# Designing a minibinder against a flavin reductase

A protein surface that mixes hydrocarbon side chains, charged groups and exposed backbone poses a problem of compensation: a binder must replace the water it displaces with partners of suitable shape and chemistry. Here that surface belongs to a flavin reductase from Micromonosporaceae, and it is formed mainly by helices and a connecting loop. The binder is a helical protein of 75 residues.

Target sequence, possibly one domain of the enzyme: MTAHVPVRPSWACAACAEDWPCDVRRAELAAEPRTSVMVFLAGHFGEAVGDLPAVPVGELYRRFLGGSSTAPARDNAKPWRRR

Starting binder: MSEEKLKKLIEEITELLESADKEEAEEIAEFALLVLISFIDRFKKSKDPKLFKQAKKYYNKMQQKIFEELAKKED

The two are predicted to dock like this:
Amino acid sequence: MTAHVPVRPSWACAACAEDWPCDVRRAELAAEPRTSVMVFLAGHFGEAVGDLPAVPVGELYRRFLGGSSTAPARDNAKPWRRR
Amino acid sequence: MSEEKLKKLIEEITELLESADKEEAEEIAEFALLVLISFIDRFKKSKDPKLFKQAKKYYNKMQQKIFEELAKKED
Repeated sequence: MTAHVPVRPSWACAACAEDWPCDVRRAELAAEPRTSVMVFLAGHFGEAVGDLPAVPVGELYRRFLGGSSTAPARDNAKPWRRR
Repeated sequence: MSEEKLKKLIEEITELLESADKEEAEEIAEFALLVLISFIDRFKKSKDPKLFKQAKKYYNKMQQKIFEELAKKED
């Protein structure tokens, strides 16, 4: 069974060919301590920036940290800003 | 990795930090510092003293920028 690791320089998942981090890898990381995941992803992000110069950094950031954390809840965002 | 690419990376992360609300900005700040630490280690290993010095300089600048931006968003 091939591990869900990135194939460089394309950053496709070696096991499922989805953009890494793939869904399986994200599920594995969700079971790990947040700080450990952040350190792990930060190292890979730096390599991916160098390998994928055509991808905007903001898109790569959202790809690595998960798009759902950046989902636009614009109407609801205002109440949290006032706390 | 080149000096120009590192500069552009830092500028784009800074824009993300500036445009985010407080909650998202805290996440971006933590990640940005970890990314810079990763670059510092990488350039130290590659024996590139110019990029190593530059990465350390950007780390200190990013810490200050994070402080300023989070203070603005406290409102």

All structures and outcomes below are a computer model's predictions, and none is a laboratory measurement. Every change is made in the binder, and each variant is compared with its parent, the best design up to that point.

1. Per the model, Val35→Trp probably lowers affinity for the target sharply. Val35, in binder helix 2, rests against target Ala42 and Phe45, whereas the variant cannot be placed reliably on the target. The likely cause is that this space cannot hold an indole ring. Valine stays.

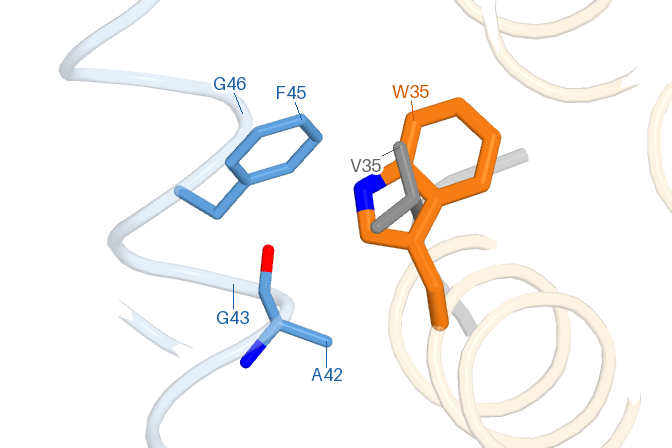
Val35→Trp, with the old side chain in gray, the new one in orange, and target Ala42, Gly43, Phe45 and Gly46 in blue. Only one of the repeated predictions is pictured each time, with dashes for its possible hydrogen bonds; the text follows the consensus of the predictions, so the two can differ.

2. The Phe39→Trp variant is predicted to bind the target less well. Phe39, a turn further along helix 2, lies over target Gly46, and with tryptophan the binding geometry becomes uncertain. Glycine lets a neighboring helix approach closely, so a larger ring may hold the two apart. The parent is kept.

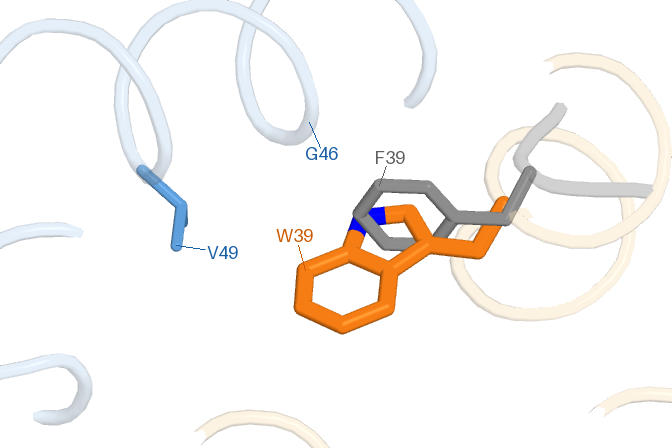
Phe39→Trp beside target Gly46 and Val49.

3. When Glu27→Asp and Glu30→Tyr are introduced into helix 2, predicted binding declines steeply. In the parent, Glu27 only grazes target Met38 and Tyr61, while Glu30 forms a salt bridge with target Arg34 and leans on Met38. The variant yields no dependable complex and is dropped. Tyrosine cannot supply the bridge's negative charge, although either change could be responsible.

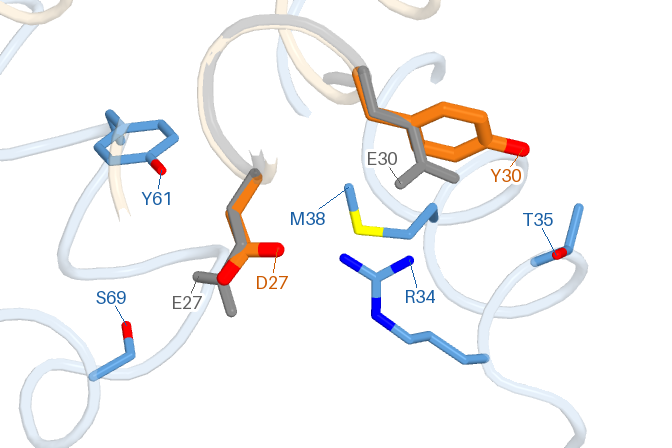
Glu30→Tyr and Glu27→Asp, overlaid on the parent's pose, with target Arg34, Met38 and Tyr61.

4. The binder bearing Glu24→Tyr, Glu27→Phe and Glu30→Leu is expected to hold the target far more weakly than the parent. These helix 2 changes remove carboxylates, including those that hydrogen-bond to target Tyr61 (from Glu24) and pair with target Arg34 (from Glu30). No clear binding mode emerges, suggesting that hydrophobic bulk cannot replace those polar contacts. The glutamates stay.

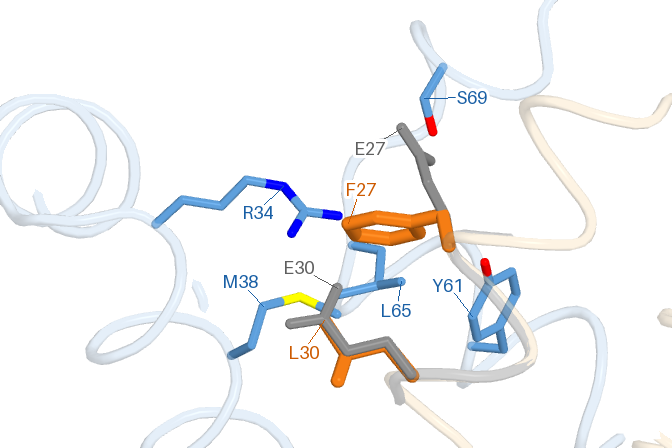
Glu30→Leu and Glu27→Phe, overlaid on the parent's pose, with target Arg34, Met38, Tyr61 and Leu65.

5. Combining Lys5→Arg, Ile10→Val and Leu16→Met in helix 1 strengthens predicted binding. Lys5 has no lasting partner, but Arg5 hydrogen-bonds to the backbone of target Val49, Leu52, Pro53 and Val55. A guanidinium group suits this helix end and loop because it can donate to several carbonyls at once. Binder position 10 stays off the target, and Met16 keeps leucine's contact with target Tyr61 but not Gly58. Binder Met1 also reaches target Val49, and binder Glu12 bonds to the Gly58 backbone. Arginine is a plausible contributor, though it is not isolated here. All three changes are carried forward.

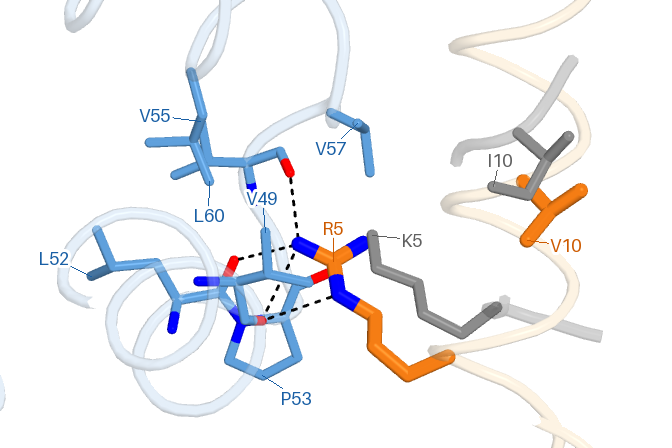
Lys5→Arg and Ile10→Val, with target Val49, Leu52, Pro53 and Val55.

6. According to the model, Glu23→Pro with Val35→Tyr probably reduces affinity greatly. Glu23 has no regular target partner, Val35 meets target Ala42 and Phe45, and the variant has no well-defined placement. Proline may disturb helix 2, and tyrosine may crowd the interface as tryptophan seems to. Neither is kept.

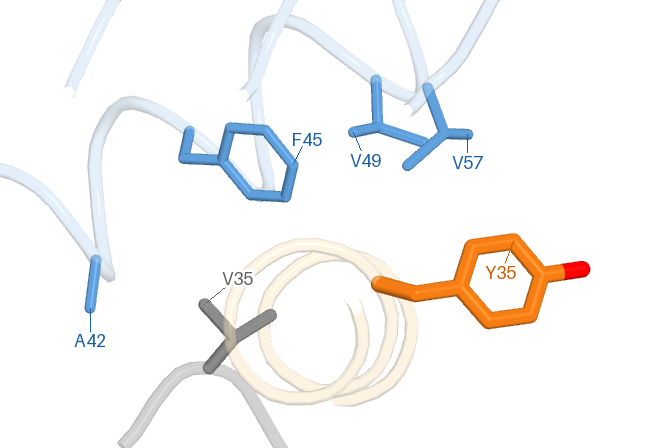
Val35→Tyr, overlaid on the parent's pose, with target Ala42, Phe45 and Val49.

7. The Arg5→Asn variant binds the target less well in the model. Asn5 makes none of arginine's contacts with the target loop, and binder Glu12 loses its bond to the backbone of target Gly58. Asparagine can donate hydrogen bonds but is probably too short to deliver them here. This single change supports a role for Arg5, which is retained.

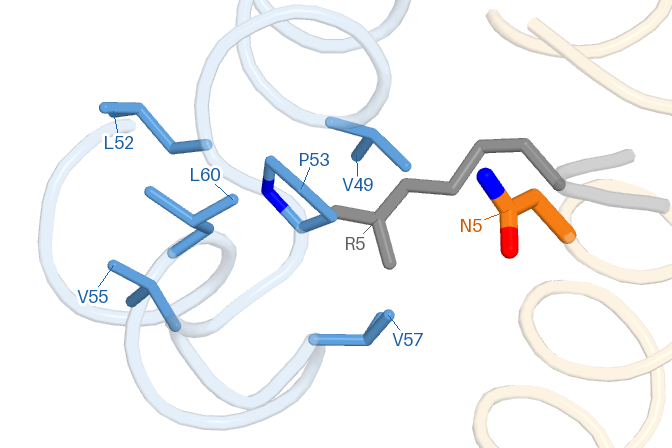
Arg5→Asn beside target Val49, Leu52, Pro53 and Val55.

8. When Val35→Ala is introduced into the parent, computed binding improves. Ala35 still touches target Phe45, though in this complex not Ala42. Helix 1 adjusts as well: binder Arg5 and Lys8 reach target Val57, and binder Leu9 trades target Val49 for Tyr61, while the hydrogen bonds to target Pro53 and Val57 lapse. Given the result with tryptophan, a small side chain probably lets the helices settle together more easily. This variant becomes the parent.

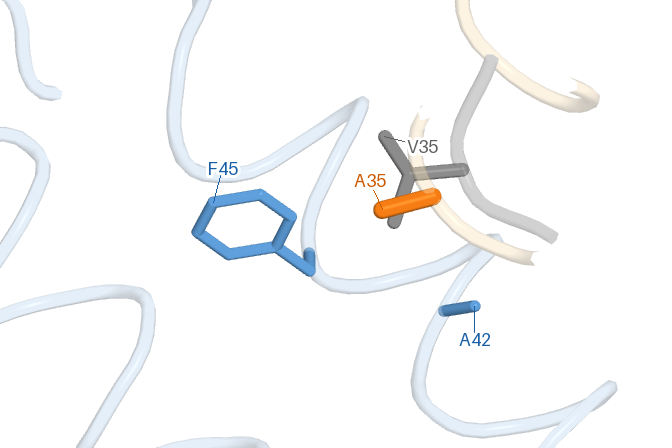
Val35→Ala beside target Ala42 and Phe45.

9. The binder bearing Lys8→Gln and Phe39→Met is predicted to grip the target better than the parent. Lys8, in helix 1, lies against target Val57, whereas Gln8 only brushes it and Pro53. Phe39 by now touches target Phe45, Gly46 and Val49, but Met39 touches only Gly46. These thinner contacts do not explain the gain. Flexible methionine may ease the fit elsewhere, since binder Met1 reaches target Gly50, Arg5 regains its bond to target Pro53, and Leu9 returns to target Val49. Other contacts go, including a salt bridge from binder Glu12 to target Arg62. Both changes are carried forward, their separate effects unknown.

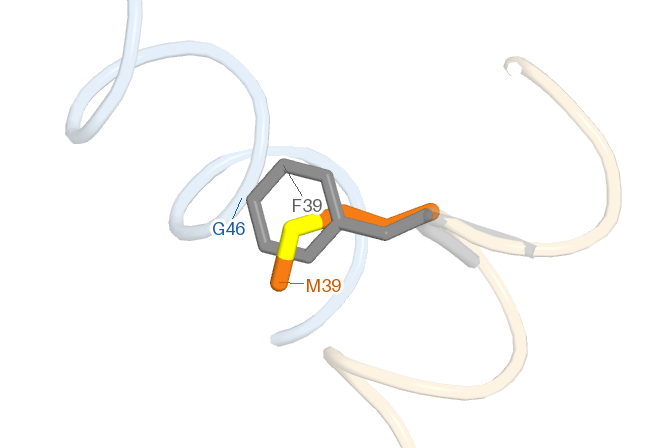
Phe39→Met beside target Gly46, with the old binder overlaid on the new pose.

10. Together, Arg5→Met, Leu9→Val and Ile28→Tyr greatly weaken predicted binding. In the parent, Arg5 bonds to the target loop, Leu9 nestles among target Phe45, Val49 and Val57, and Ile28 in helix 2 meets target Tyr61. The variant cannot be positioned with confidence and is set aside. Lost hydrogen bonds, a shorter reach at position 9 and crowding at 28 could each contribute.

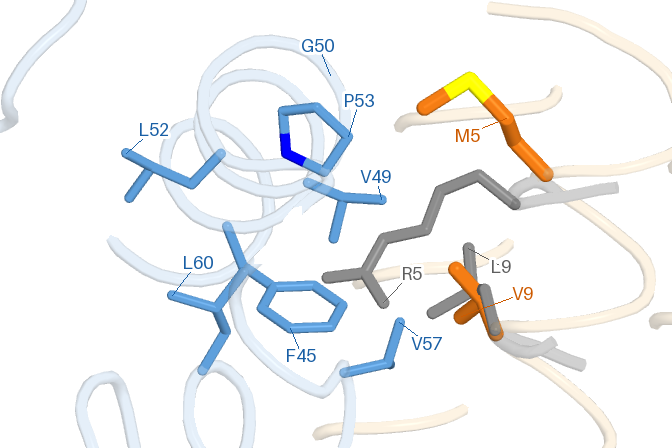
Arg5→Met and Leu9→Val, with target Phe45, Val49, Pro53 and Val57.

11. Per the model, Met1→Ile, Glu12→Gln and Phe31→Tyr probably lower affinity severely. The parent's N-terminal Met1 covers target Val49 and Gly50, and its Glu12 bonds to the backbone of target Val57. Its Phe31, in helix 2, sits among target Met38, Leu41, Ala42, Phe45, Tyr61 and Leu65. Burying a hydroxyl in this largely nonpolar pocket may be costly, but without a trustworthy complex the cause remains open. The parent stands.

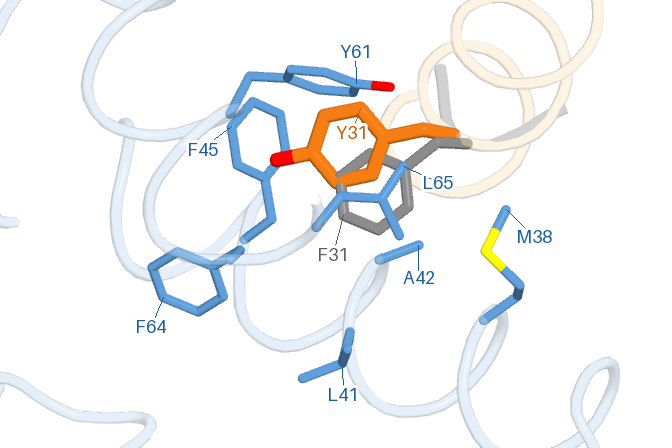
Phe31→Tyr, overlaid on the parent's pose, with target Met38, Leu41, Phe45, Tyr61 and Leu65.

12. The Pro49→Thr variant is expected to bind about as well as the parent. Neither residue at this position in binder helix 3 engages the target, which probably explains the indifference. Proline stays.

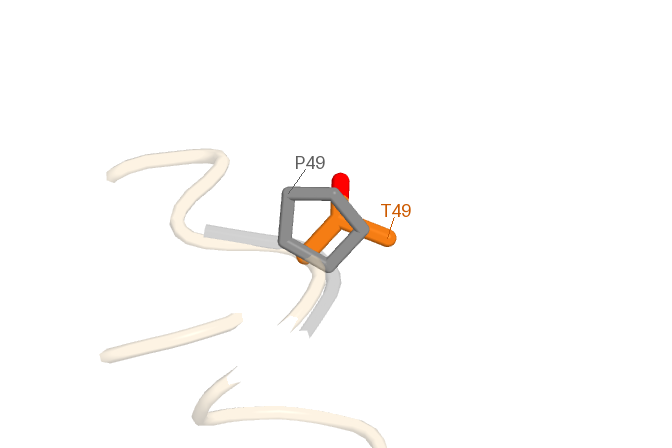
Pro49→Thr, with no target residue near enough to draw.

13. When Lys57→Arg is introduced, predicted binding holds roughly steady. This position also lies in binder helix 3, and neither side chain has a consistent target contact. Arginine seems to offer little without an acceptor in reach, and the change is not adopted.

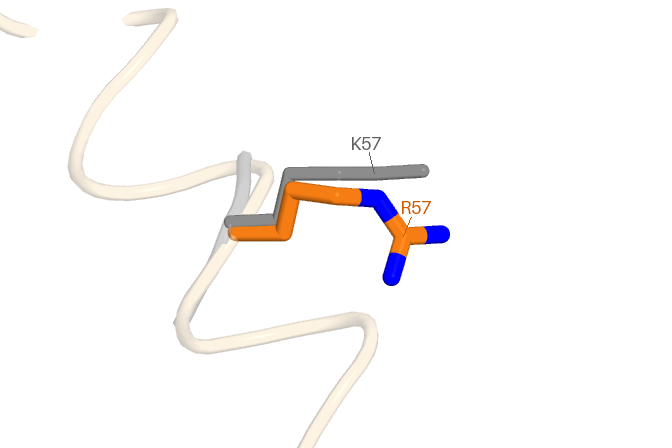
Lys57→Arg, with no target residue within drawing range.

14. The binder bearing Glu27→Lys, Phe31→Pro and Leu34→Gln adheres far less well than the parent in the model. Glu27 by now pairs with target Arg34 and touches Leu65, but lysine does neither. Pro31 retains only target Met38 and Leu65 from the pocket, and Gln34 keeps leucine's contact with target Met38 but loses Val39. The binder shifts on the target. Charge reversal, an underfilled pocket and proline's distortion of helix 2 are all plausible costs, and the variant is discarded.

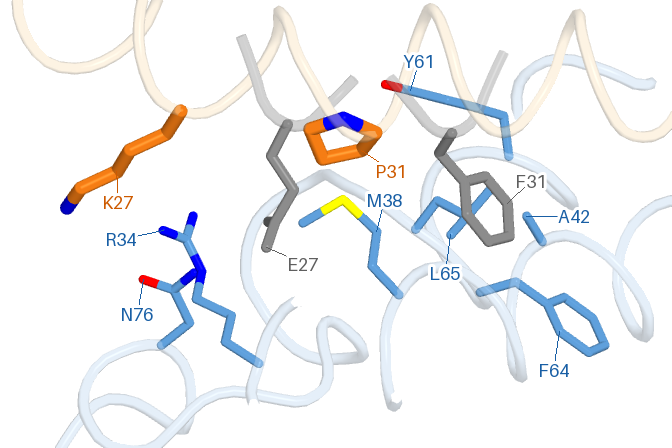
Phe31→Pro and Glu27→Lys, with target Arg34, Met38, Tyr61 and Leu65.

15. Arg5→Glu with Glu30→Gln weakens modelled binding. Glu5 cannot donate hydrogen bonds to backbone carbonyls and merely skims target Pro53 and Val57. Gln30 stays against target Met38 but loses the salt bridge to Arg34. The binder moves, gaining contacts with target Tyr61 and Arg62 that apparently do not compensate. The parent remains.

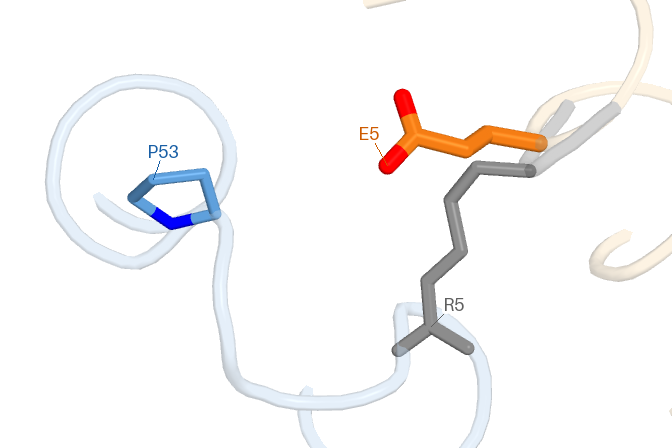
Arg5→Glu beside target Pro53, with the old binder overlaid on the new pose.

16. By the model's estimate, Leu9→Asn, Glu27→Leu and Leu34→Met probably cut affinity sharply. Asparagine puts a polar amide where Leu9 meets target Phe45, Val49 and Val57, and Leu27 lacks the charge to pair with target Arg34. Met34 replaces the leucine lying on target Met38 and Val39. The first two look the most disruptive chemically, but no reliable arrangement is found to confirm this. None is kept.

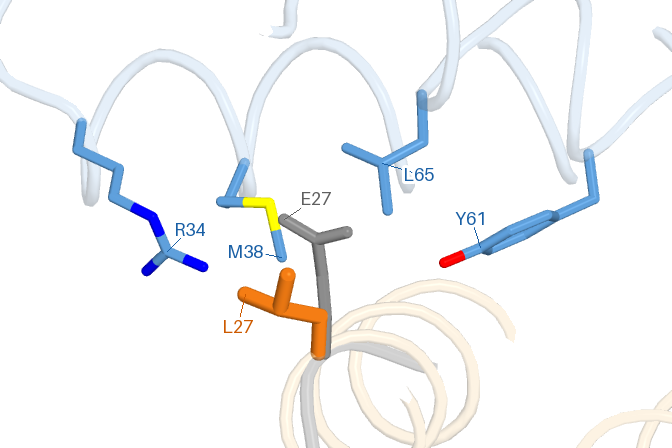
Glu27→Leu, overlaid on the parent's pose, with target Arg34, Met38, Tyr61 and Leu65.

17. The variant with Glu24→Gln, Glu30→Trp and Arg42→Glu is predicted to bind far worse. Binder position 24 loses only a glancing contact with target Lys78, while Trp30 keeps target Met38 but forfeits the bridge to Arg34. Arg42, in binder helix 2, forms a salt bridge with target Glu47, whereas Glu42 scarcely reaches that residue and may repel it. The binder shifts, plausibly because both ion pairs are lost. The parent is unchanged.

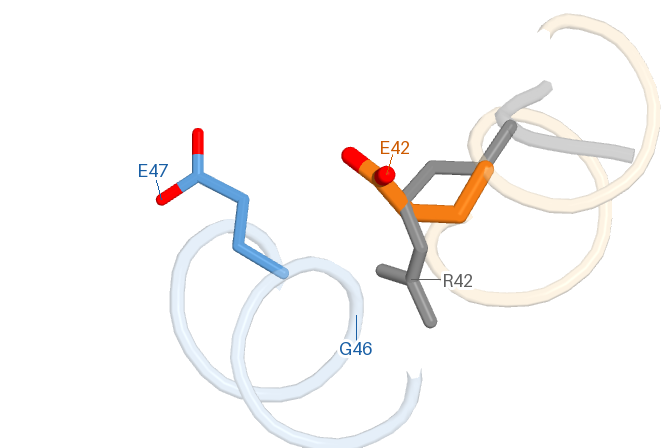
Arg42→Glu beside target Gly46 and Glu47, with the old binder overlaid on the new pose.

18. When Glu30→Asp, Leu34→Met and Ala35→Lys are introduced, computed binding falls steeply. In the parent, Ala35 fits against target Ala42 and Phe45, where a long, charged lysine probably has neither room nor a partner. Aspartate may also fall short of target Arg34, and methionine may fit target Met38 and Val39 differently. The variant's placement is unresolved, and it is dropped.

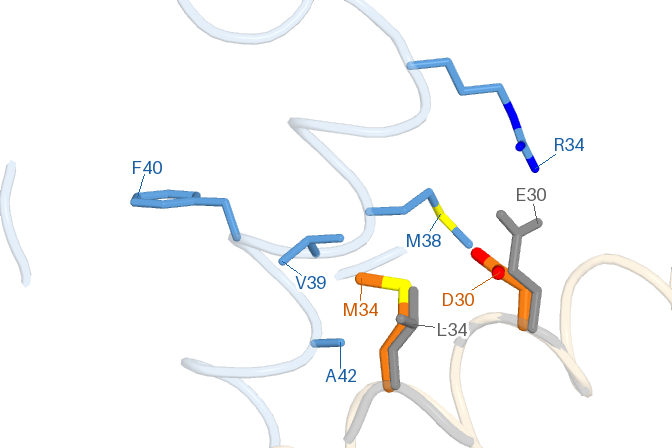
Glu30→Asp and Leu34→Met, overlaid on the parent's pose, with target Arg34, Met38 and Val39.

19. The binder bearing Arg5→His, Leu34→Phe and Met39→Ile is expected to hold the target much more weakly than the parent. His5 only grazes target Val49 and makes none of arginine's backbone bonds, and Ile39 loses touch with target Gly46. Phe34 adds target Thr35 to leucine's contacts, and binder Arg42 gains a bond to the Gly46 backbone, but these apparently cannot offset the losses. The parent is retained.

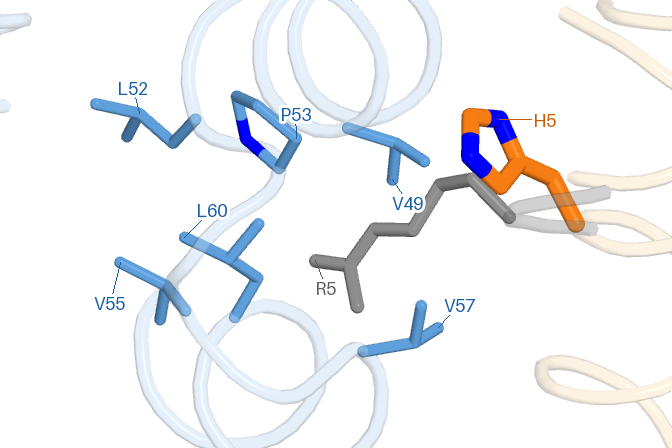
Arg5→His beside target Val49, Leu52, Pro53 and Val55.

The best design overall is variant 9, which is predicted to bind far better than the starting binder. It carries Lys5→Arg, Lys8→Gln, Ile10→Val, Leu16→Met, Val35→Ala and Phe39→Met, and its interface is modelled with confidence.

Final binder: MSEERLKQLVEEITEMLESADKEEAEEIAEFALLALISMIDRFKKSKDPKLFKQAKKYYNKMQQKIFEELAKKED

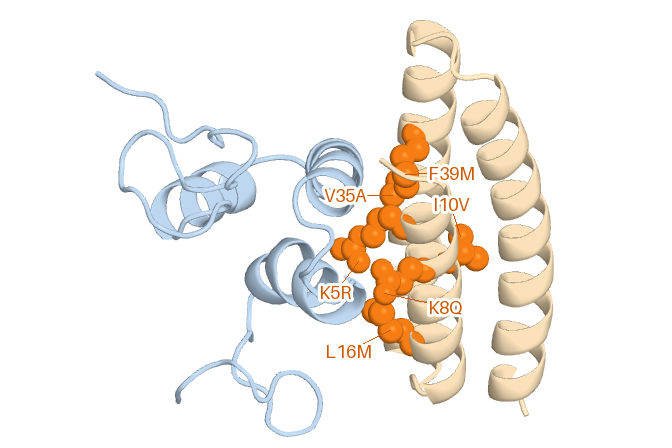
The final complex, with the target in pale blue, the binder in pale orange, and side chains that differ from the start as orange spheres.

Against this target, the predictions favor a close-fitting hydrophobic center presented by binder helices 1 and 2. Phe31 fills the pocket lined by target Met38, Phe45, Tyr61 and Leu65, flanked by nonpolar binder residues Leu9, Ile13, Met16, Ile28 and Leu34. Position 35, facing target Ala42 and Phe45, does best with a small side chain. Over target Gly46, methionine is accommodated at position 39, while tryptophan is disfavored.

Around that center, the predictions favor polar groups with the charge and reach to meet specific partners: Arg5 for the backbone between target Val49 and Val55, Glu12 for the backbone of target Val57, Glu27 and Glu30 for target Arg34, and Arg42 for target Glu47. Single changes argue against bulk at position 35 and against shortening Arg5. Combined changes, whose parts cannot be separated, also argue against removing the salt bridges or bringing polar groups or proline into the hydrophobic center. The changes tried in helix 3, away from the target, make little predicted difference.